# Side-chain swaps at a nanobody interface with hypoxanthine phosphoribosyltransferase

A loop aspartate stands out at this site on hypoxanthine phosphoribosyltransferase, from the Terrabacteria group, because it meets both the CDR2 and CDR3 loops of the starting nanobody. All structures here are computed, and every binding outcome is inferred from them without measurement.

Target sequence: MNNDILKVLYSTEQIDEACKRLGKQIQKVYADKVPVVIGVLKGATFFMSDIVRQADTYMEIDFIDVSSYHGTTQSSGKVDLVTDISTDVSGRDVLIIEDIVDTGRTLKFLMDNLTKRGARSIKVCTLLDKPAGRQLEANSDFIGFEVPNEFVVGYGLDYDEKYRNLPYIGVLKPEIYTNN

Starting nanobody: EVQLVESGGGLVQAGDSLRLSCTASGRTLSGLVVAWFRQAPGKEREFVSVIRLKRGITDYADSVRGRFSISADSAKNTVYLQMNSLKPEDTAVYYCAVTPPRSSGYYQDEGEYLHWGQGTQVTVSS

Predicted complex (target, then binder):
């Protein structure tokens, strides 16, 4: 798995430092508010787990899994829920945890959906921001790193469901996806 | 690094057919998602069609469904867009674009794509 990586963009140590920084920011913003912190499956699994343990304040955690891809018969660009949250967000402060914001489509869908459910506030924390990929107005309130226009994997990010379990973020060697 | 070259554009009359080609050099397309986008003068670039070569999955914008067909020839490292029953509203610069597949990808969104060709002009006269 590591031999498939062209270069490491963000080491395990750099990611840990970012999680500590973002955790302190979240702790300050949400002091005494008891936010509902929602991780977006599957990509944010590790980031969510690491970042919430760096904010020393009361919170409730939940997860949401959205479909961004429906195959040939449903690739109209719609986003549907695969697994919904169980927490009632009416009147609550909500923090969405994402692995990467590039087009903004998933983020826009989630913000609209949670707004319709009566969330009092919605903010976004993303590990990676890729503004060059933006198609929709979608802004992250807390950002770990800005990434170049390269295909990255690891720490939850995948190539066809693989490489999510790399403990760092790296650029996948082009021959891995051009030789399969 | 992959380099993409579109070809096959031109001037045709309404009702005619045209086939665009997107040929890659430097890397094979076989593991990639390949899409066609188009941009008419004064308009935003819009999705036309996509193929995921490894799985053979295809999709189309509603405006072209039933008229356009996307296909590939792996031996030539080329993706084709067959455009039948062309209309004046199909007039645009057509771009091919590629990206590796990610399970959360929105392949109708141009922001998903890492590499773009230079474009080929298609003009459909009435």
């Amino acid at each position: 798995m590591n031999n498939d990586i062209l270069k490491v963009l963000y080491s395990t140590e750099q990611i840990d430092e970012a999680c500590k920084r973002l955790g302190k920011q979240i702790q300050k913003v949400y002091a005494d508010k008891v936010p509902v912190v929602i991780g977006v499956l599957k990509g944010a699994t590790f980031f969510m787990s690491d970042i919430v343990r760096q904010a020393d304040t009361y919170m409730e955690i939940d997860f949401i899994d959205v479909s961004s891809y429906h195959g040939t018969t449903q690739s109209s660009g719609k986003v549907d829920l695969v697994t919904d949250i169980s927490t009632d967000v009416s009147g609550r402060d909500v923090l969405i945890i994402e692995d990467i914001v590039d087009t903004g489509r998933t983020l826009k869908f989630l913000m609209d959906n949670l707004t319709k459910r009566g969330a009092r506030s919605i903010k976004v924390c993303t590990l990676l921001d890729k503004p060059a990929g933006r198609q929709l107005e979608a802004n992250s309130d807390f950002i770990g790193f800005e990434v170049p226009n390269e295909f990255v994997v690891g720490y939850g990010l995948d190539y066809d469901e693989k490489y999510r379990n790399l403990p760092y973020i790296g650029v996948l060697k082009p021959e891995i996806y051009t030789n399969n | 690094e992959v380099q993409l070259v579109e070809s096959g554009g031109g001037l045709v009359q309404a009702g005619d057919s045209l086939r665009l080609s997107c040929t890659a050099s430097g890397r094979t397309l076989s593991g990639l998602v390949v899409a066609w986008f188009r941009q008419a003068p004064g308009k935003e670039r819009e999705f036309v069609s996509v193929i995921r070569l490894k799985r053979g999955i295809t999709d189309y914008a509603d405006s072209v469904r039933g008229r356009f067909s996307i296909s590939a020839d792996s031996a030539k490292n080329t993706v084709y867009l067959q455009m039948n029953s062309l209309k004046p509203e199909d007039t645009a610069v057509y771009y091919c674009a590629v990206t590796p597949p990610r399970s959360s990808g929105y392949y109708q969104d141009e922001g998903e794509y890492l590499h773009w060709g230079q474009g080929t002009q298609v003009t459909v006269s009435s």

Numbering runs sequentially along each chain, not by an antibody scheme, making that aspartate target D160. Each step applies swaps to the parent, the best binder so far.

## Step 1. I57P+G105D

Binder I57, in CDR2, rests against target G71 and T72, while the backbone of G105, in CDR3, hydrogen-bonds to target S68. For this pair, predicted binding is steady, and the parent stays. Proline finds target Y69 instead, and aspartate keeps the backbone bond, which apparently does not require glycine.

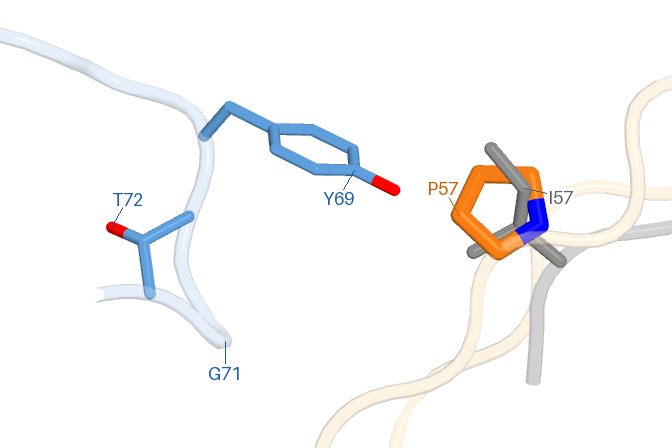
I57P near target Y69, G71 and T72, with the old side chain gray, the new one orange and target residues blue. In every panel, a dashed line is a polar contact in that particular model; a bond that most other predictions lack is treated as absent in the text.

## Step 2. S104D+E110P

In CDR3, binder S104 bonds through its backbone to target S68, and E110 grazes target Q135. The modelled swaps appear to leave binding about the same and are not kept. Proline makes no lasting contact, while the new aspartate sits near target D99 and D158, a meeting of like charges that seems tolerated.

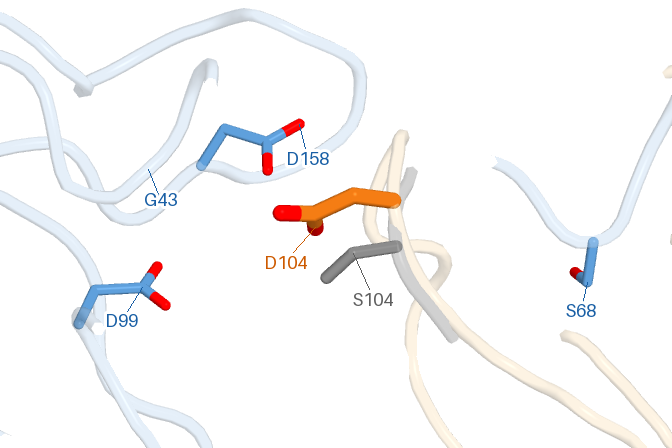
S104D with target G43, S68, D99 and D158.

## Step 3. R102Y+Y107A+E112G

Binder R102 lies against target F151 and hydrogen-bonds to the target backbone at V152 and D158. Further along CDR3, Y107 touches target Y69, and E112 touches target T103 near target D102. Following these swaps, the binder is predicted to bind more weakly. No reliable pose emerges, so the loss of arginine's hydrogen bonds is only one candidate cause.

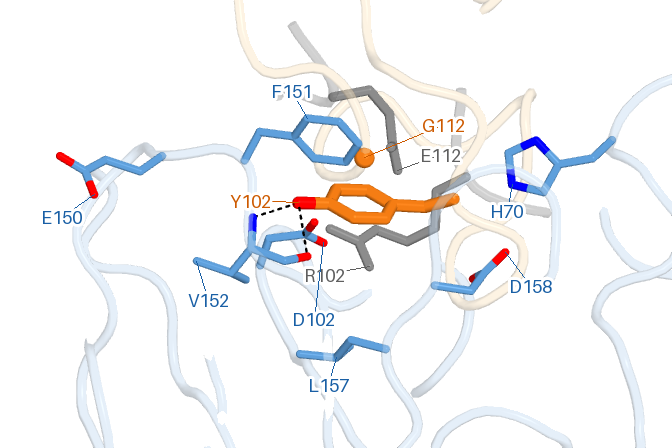
R102Y+E112G with target D102, F151, V152 and D158.

## Step 4. D59L+R102E

Binder D59, in CDR2, hydrogen-bonds to target S75, and binder R102 holds the target backbone at V152 and D158. If these swaps go ahead, the parent is expected to be by far the better binder. The variant cannot be placed with confidence. Glutamate cannot donate arginine's hydrogen bonds and may be repelled by this acidic loop, though leucine also removes a polar group.

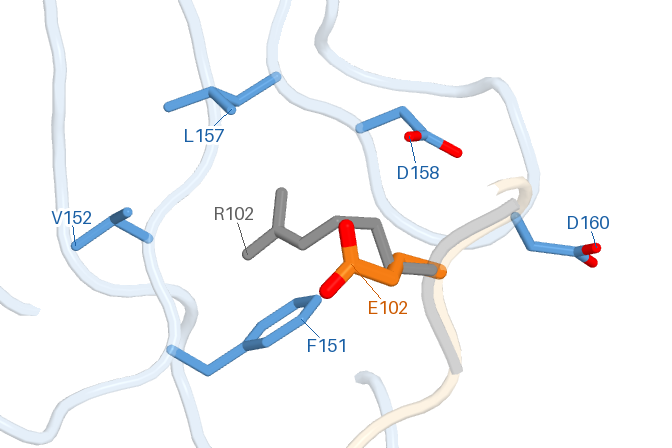
R102E with target F151, V152, D158 and D160.

## Step 5. P100Y+L114N

At opposite ends of CDR3, binder P100 nestles among target F151, Y159 and Y177, and L114 leans on target N149, E150 and F151. For these swaps, computed binding is lower, and the pose is uncertain. Tyrosine may crowd the aromatic cluster, or asparagine may offer too little nonpolar surface.

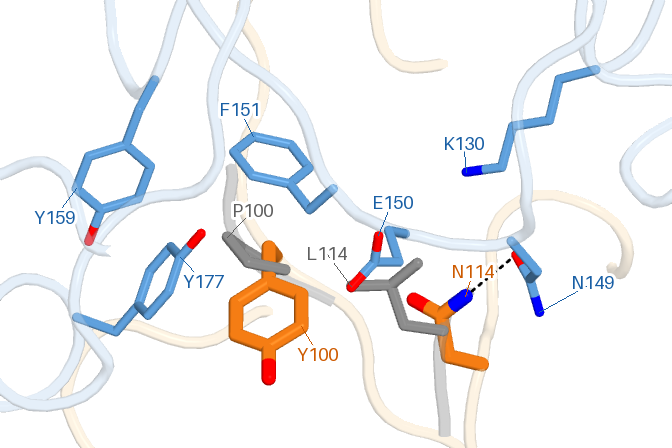
P100Y+L114N with target N149, E150, F151, Y159 and Y177.

## Step 6. Y106G+D109V

In CDR3, binder Y106 contacts target S68 and R105, while D109 forms a salt bridge with target R105 and touches target T103 and Q135. What is modelled here appears to impair binding. Without a dependable pose, lost aromatic packing, a more flexible loop and a lost charge pair all remain plausible causes.

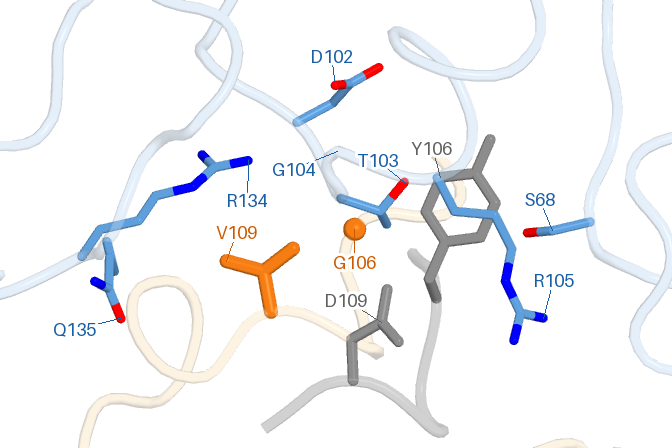
Y106G+D109V with target S68, T103, R105 and Q135.

## Step 7. S103G+G111A

Binder S103, in CDR3, hydrogen-bonds to target D158, E161 and R164, while G111 skims target T103, G133 and Q135. Following the swaps, predicted binding is about as strong as before, so the starting design remains the parent. Glycine retains the backbone bond to target D158, and alanine settles against target T103. The serine hydroxyl seems dispensable, unless alanine offsets its loss.

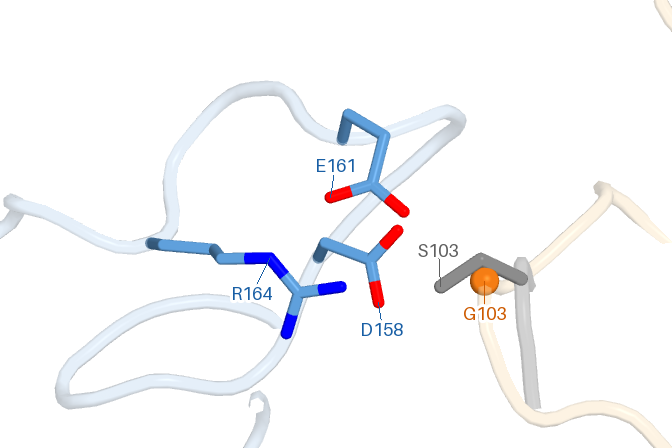
S103G with target D158, E161 and R164.

## Step 8. P101R+Y113F

In CDR3, binder P101 touches target Y159 and pairs backbones with target D160, whereas Y113 has no persistent target contact. With these swaps, the parent is predicted to be outperformed, and the variant replaces it. Arginine keeps the backbone bond and adds a salt bridge to target D160, although binder R55 loses its own. The new charge pair may help, but an indirect effect of phenylalanine, still out of contact, cannot be excluded.

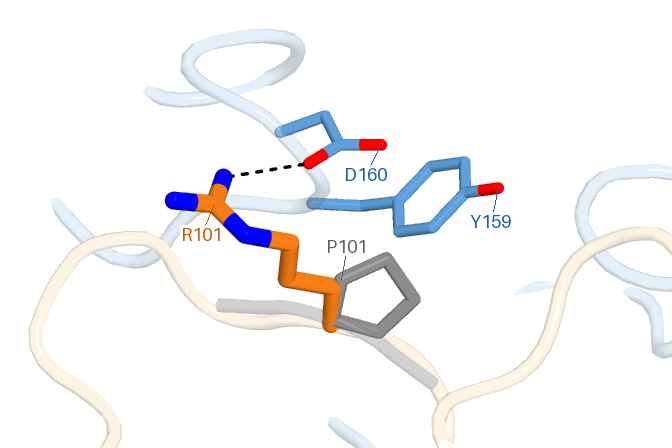
P101R with target Y159 and D160.

## Step 9. R27S+I57T+L114K

Binder R27, in CDR1, touches target T178, I57 touches target G71 and T72, and L114 touches target N149 and E150. For this combination, modelled binding is lower. Serine preserves its contact, but threonine disengages and lysine only brushes target Y177. Lost packing probably contributes, consistent with the polar replacement of binder L114 in step 5.

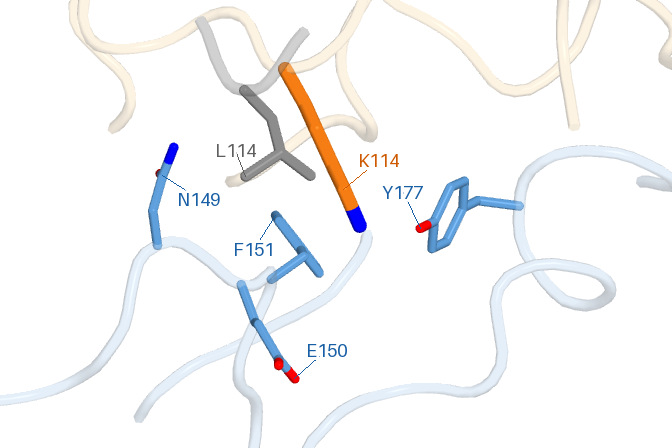
L114K with target N149, E150, F151 and Y177.

## Step 10. S30W+T58P+D59M

Binder S30, in CDR1, and T58, in CDR2, lightly meet target N179 and T72 respectively, while D59 touches target Q74 and bonds to target S75. Modelled together, the swaps appear to impair binding. Tryptophan and proline make only glancing contacts, and methionine lies against target H70. The cost may come from lost hydrogen bonds, to target S75 and between binder T28 and target T178.

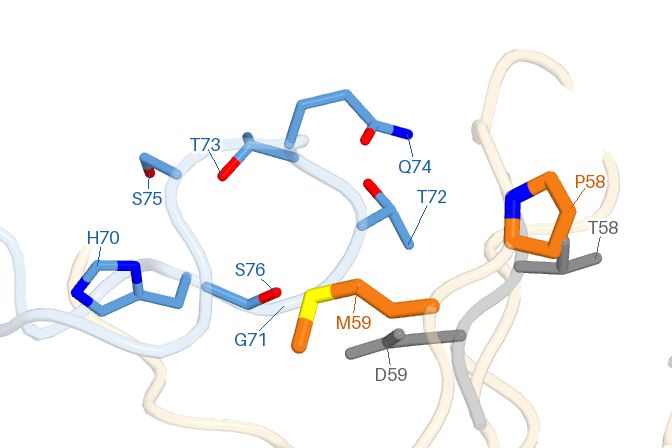
T58P+D59M with target H70, T72, Q74 and S75.

## Step 11. S103T+G105S

Binder S103 now hydrogen-bonds to target D158 and E161, and G105 grazes target S68 and H70. Following these swaps, the binder is expected to bind more weakly. Threonine keeps most contacts but loses the bond to the side chain of target E161, while the new serine stays peripheral. Since glycine was tolerated at binder position 103, threonine's branched bulk is a likelier problem than the missing bond, though neither swap is isolated.

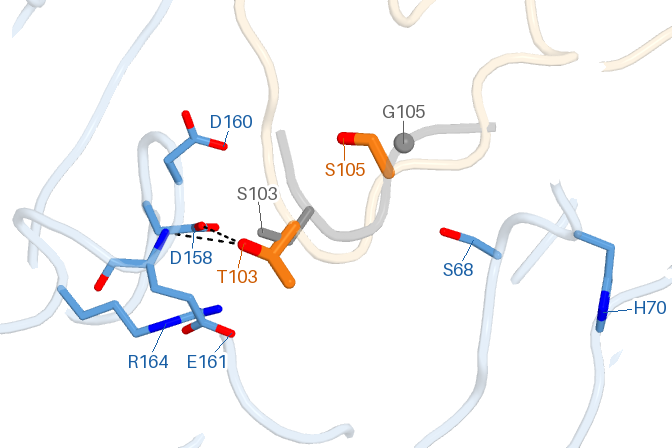
S103T+G105S with target S68, H70, D158 and E161.

## Step 12. Y106R+E112R

Binder Y106 lies against target S68, H70, G77 and R105, and E112 touches target T103 beside the like charge of target D102. If both become arginine, the parent is predicted to be outperformed, so the swaps carry forward. The pose shifts, with binder R106 forming a salt bridge to target E98 and binder R112 to target D102. Matching this acidic patch with positive charge is the likely benefit.

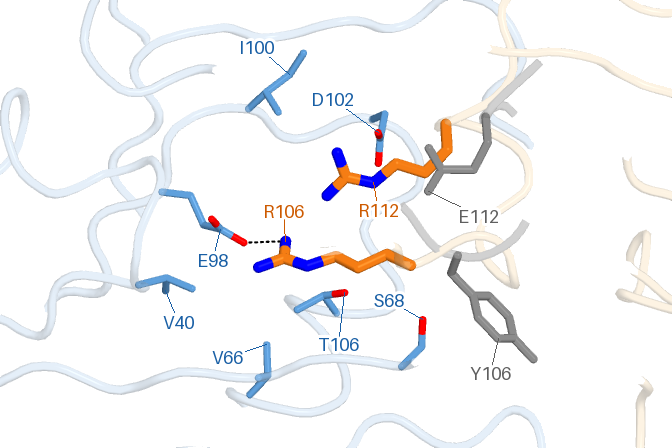
Y106R+E112R with target S68, E98, D102 and T106.

## Step 13. R101P+G111N

Binder R101 now contacts target Y159 and N180 and salt-bridges target D160, without the earlier backbone pairing, while G111 brushes target D102 and T103. For this pair, predicted binding is higher, giving a new parent. Proline restores backbone pairing with target D160, whose salt bridge passes to binder R52. Asparagine bonds to the backbone of target V101 and, through its own backbone, to target K130. The preference at binder position 101 may depend on pose, or the accompanying swaps may explain both this gain and that of step 8.

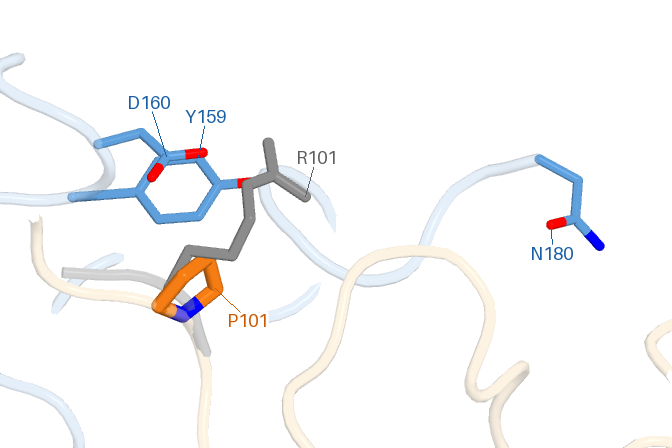
R101P with target Y159, D160 and N180.

## Step 14. P100D+P101D+S103K

Binder P100 and P101 together cover target F151, Y159, D160 and Y177, and S103 bonds to target D158 and E161. The modelled combination appears to impair binding severely and is dropped. No trustworthy pose results. The aspartates probably suit neither the aromatic rings nor the nearby acids, and lysine may be too large despite its complementary charge.

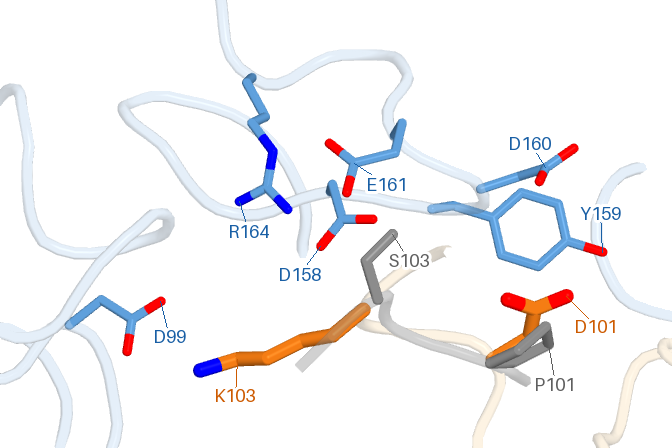
P101D+S103K with target D158, Y159, D160 and E161.

## Step 15. S30L+G31N+L32I

In CDR1, binder S30 and G31 just reach target N180 and Y177 respectively, and L32 rests on target Y177. Following these swaps, the binder is predicted to bind more strongly, and all are kept. Leucine and asparagine both pair backbones with target Y177, which isoleucine still touches. Leucine also lies along target T178 and N179, and asparagine hydrogen-bonds to target Y159 and D160. Together they seem to fasten CDR1 to the target's C-terminal segment.

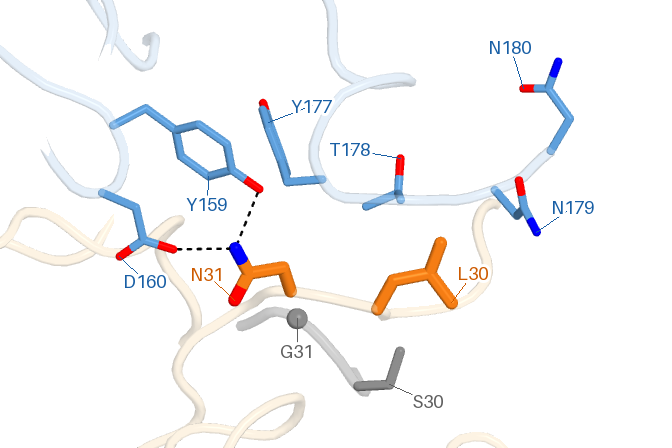
S30L+G31N with target Y159, D160, Y177, T178 and N179.

## What the predictions favor

The best design is that of step 15, with far better predicted binding than the start. It carries S30L+G31N+L32I+Y106R+G111N+E112R+Y113F, position 101 having returned to proline.

Final nanobody: EVQLVESGGGLVQAGDSLRLSCTASGRTLLNIVVAWFRQAPGKEREFVSVIRLKRGITDYADSVRGRFSISADSAKNTVYLQMNSLKPEDTAVYYCAVTPPRSSGRYQDENRFLHWGQGTQVTVSS

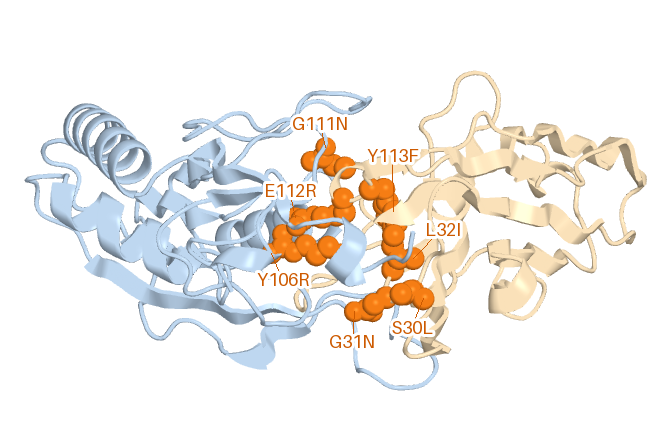
The final complex, with the target pale blue, the binder pale orange and side chains that differ from the start as orange spheres.

Because swaps came in groups, preferences at single positions remain inferences. The predictions favor an interface centred on CDR3, with binder P100 against the target's aromatic cluster, R102 donating hydrogen bonds to the target backbone, and the backbone at 101 paired with target D160. They also favor a small residue at binder position 103 and a nonpolar one at 114.

Around this core, they favor binder arginines at 106 and 112 facing target E98 and D102, asparagines at 31 and 111 for hydrogen bonding, aliphatic side chains at 30 and 32, and aspartate at 59 beside target S75. They disfavor combinations that put acids at binder positions 100 to 102, enlarge 100 or 103, strip the side chain from 106, or make 114 polar.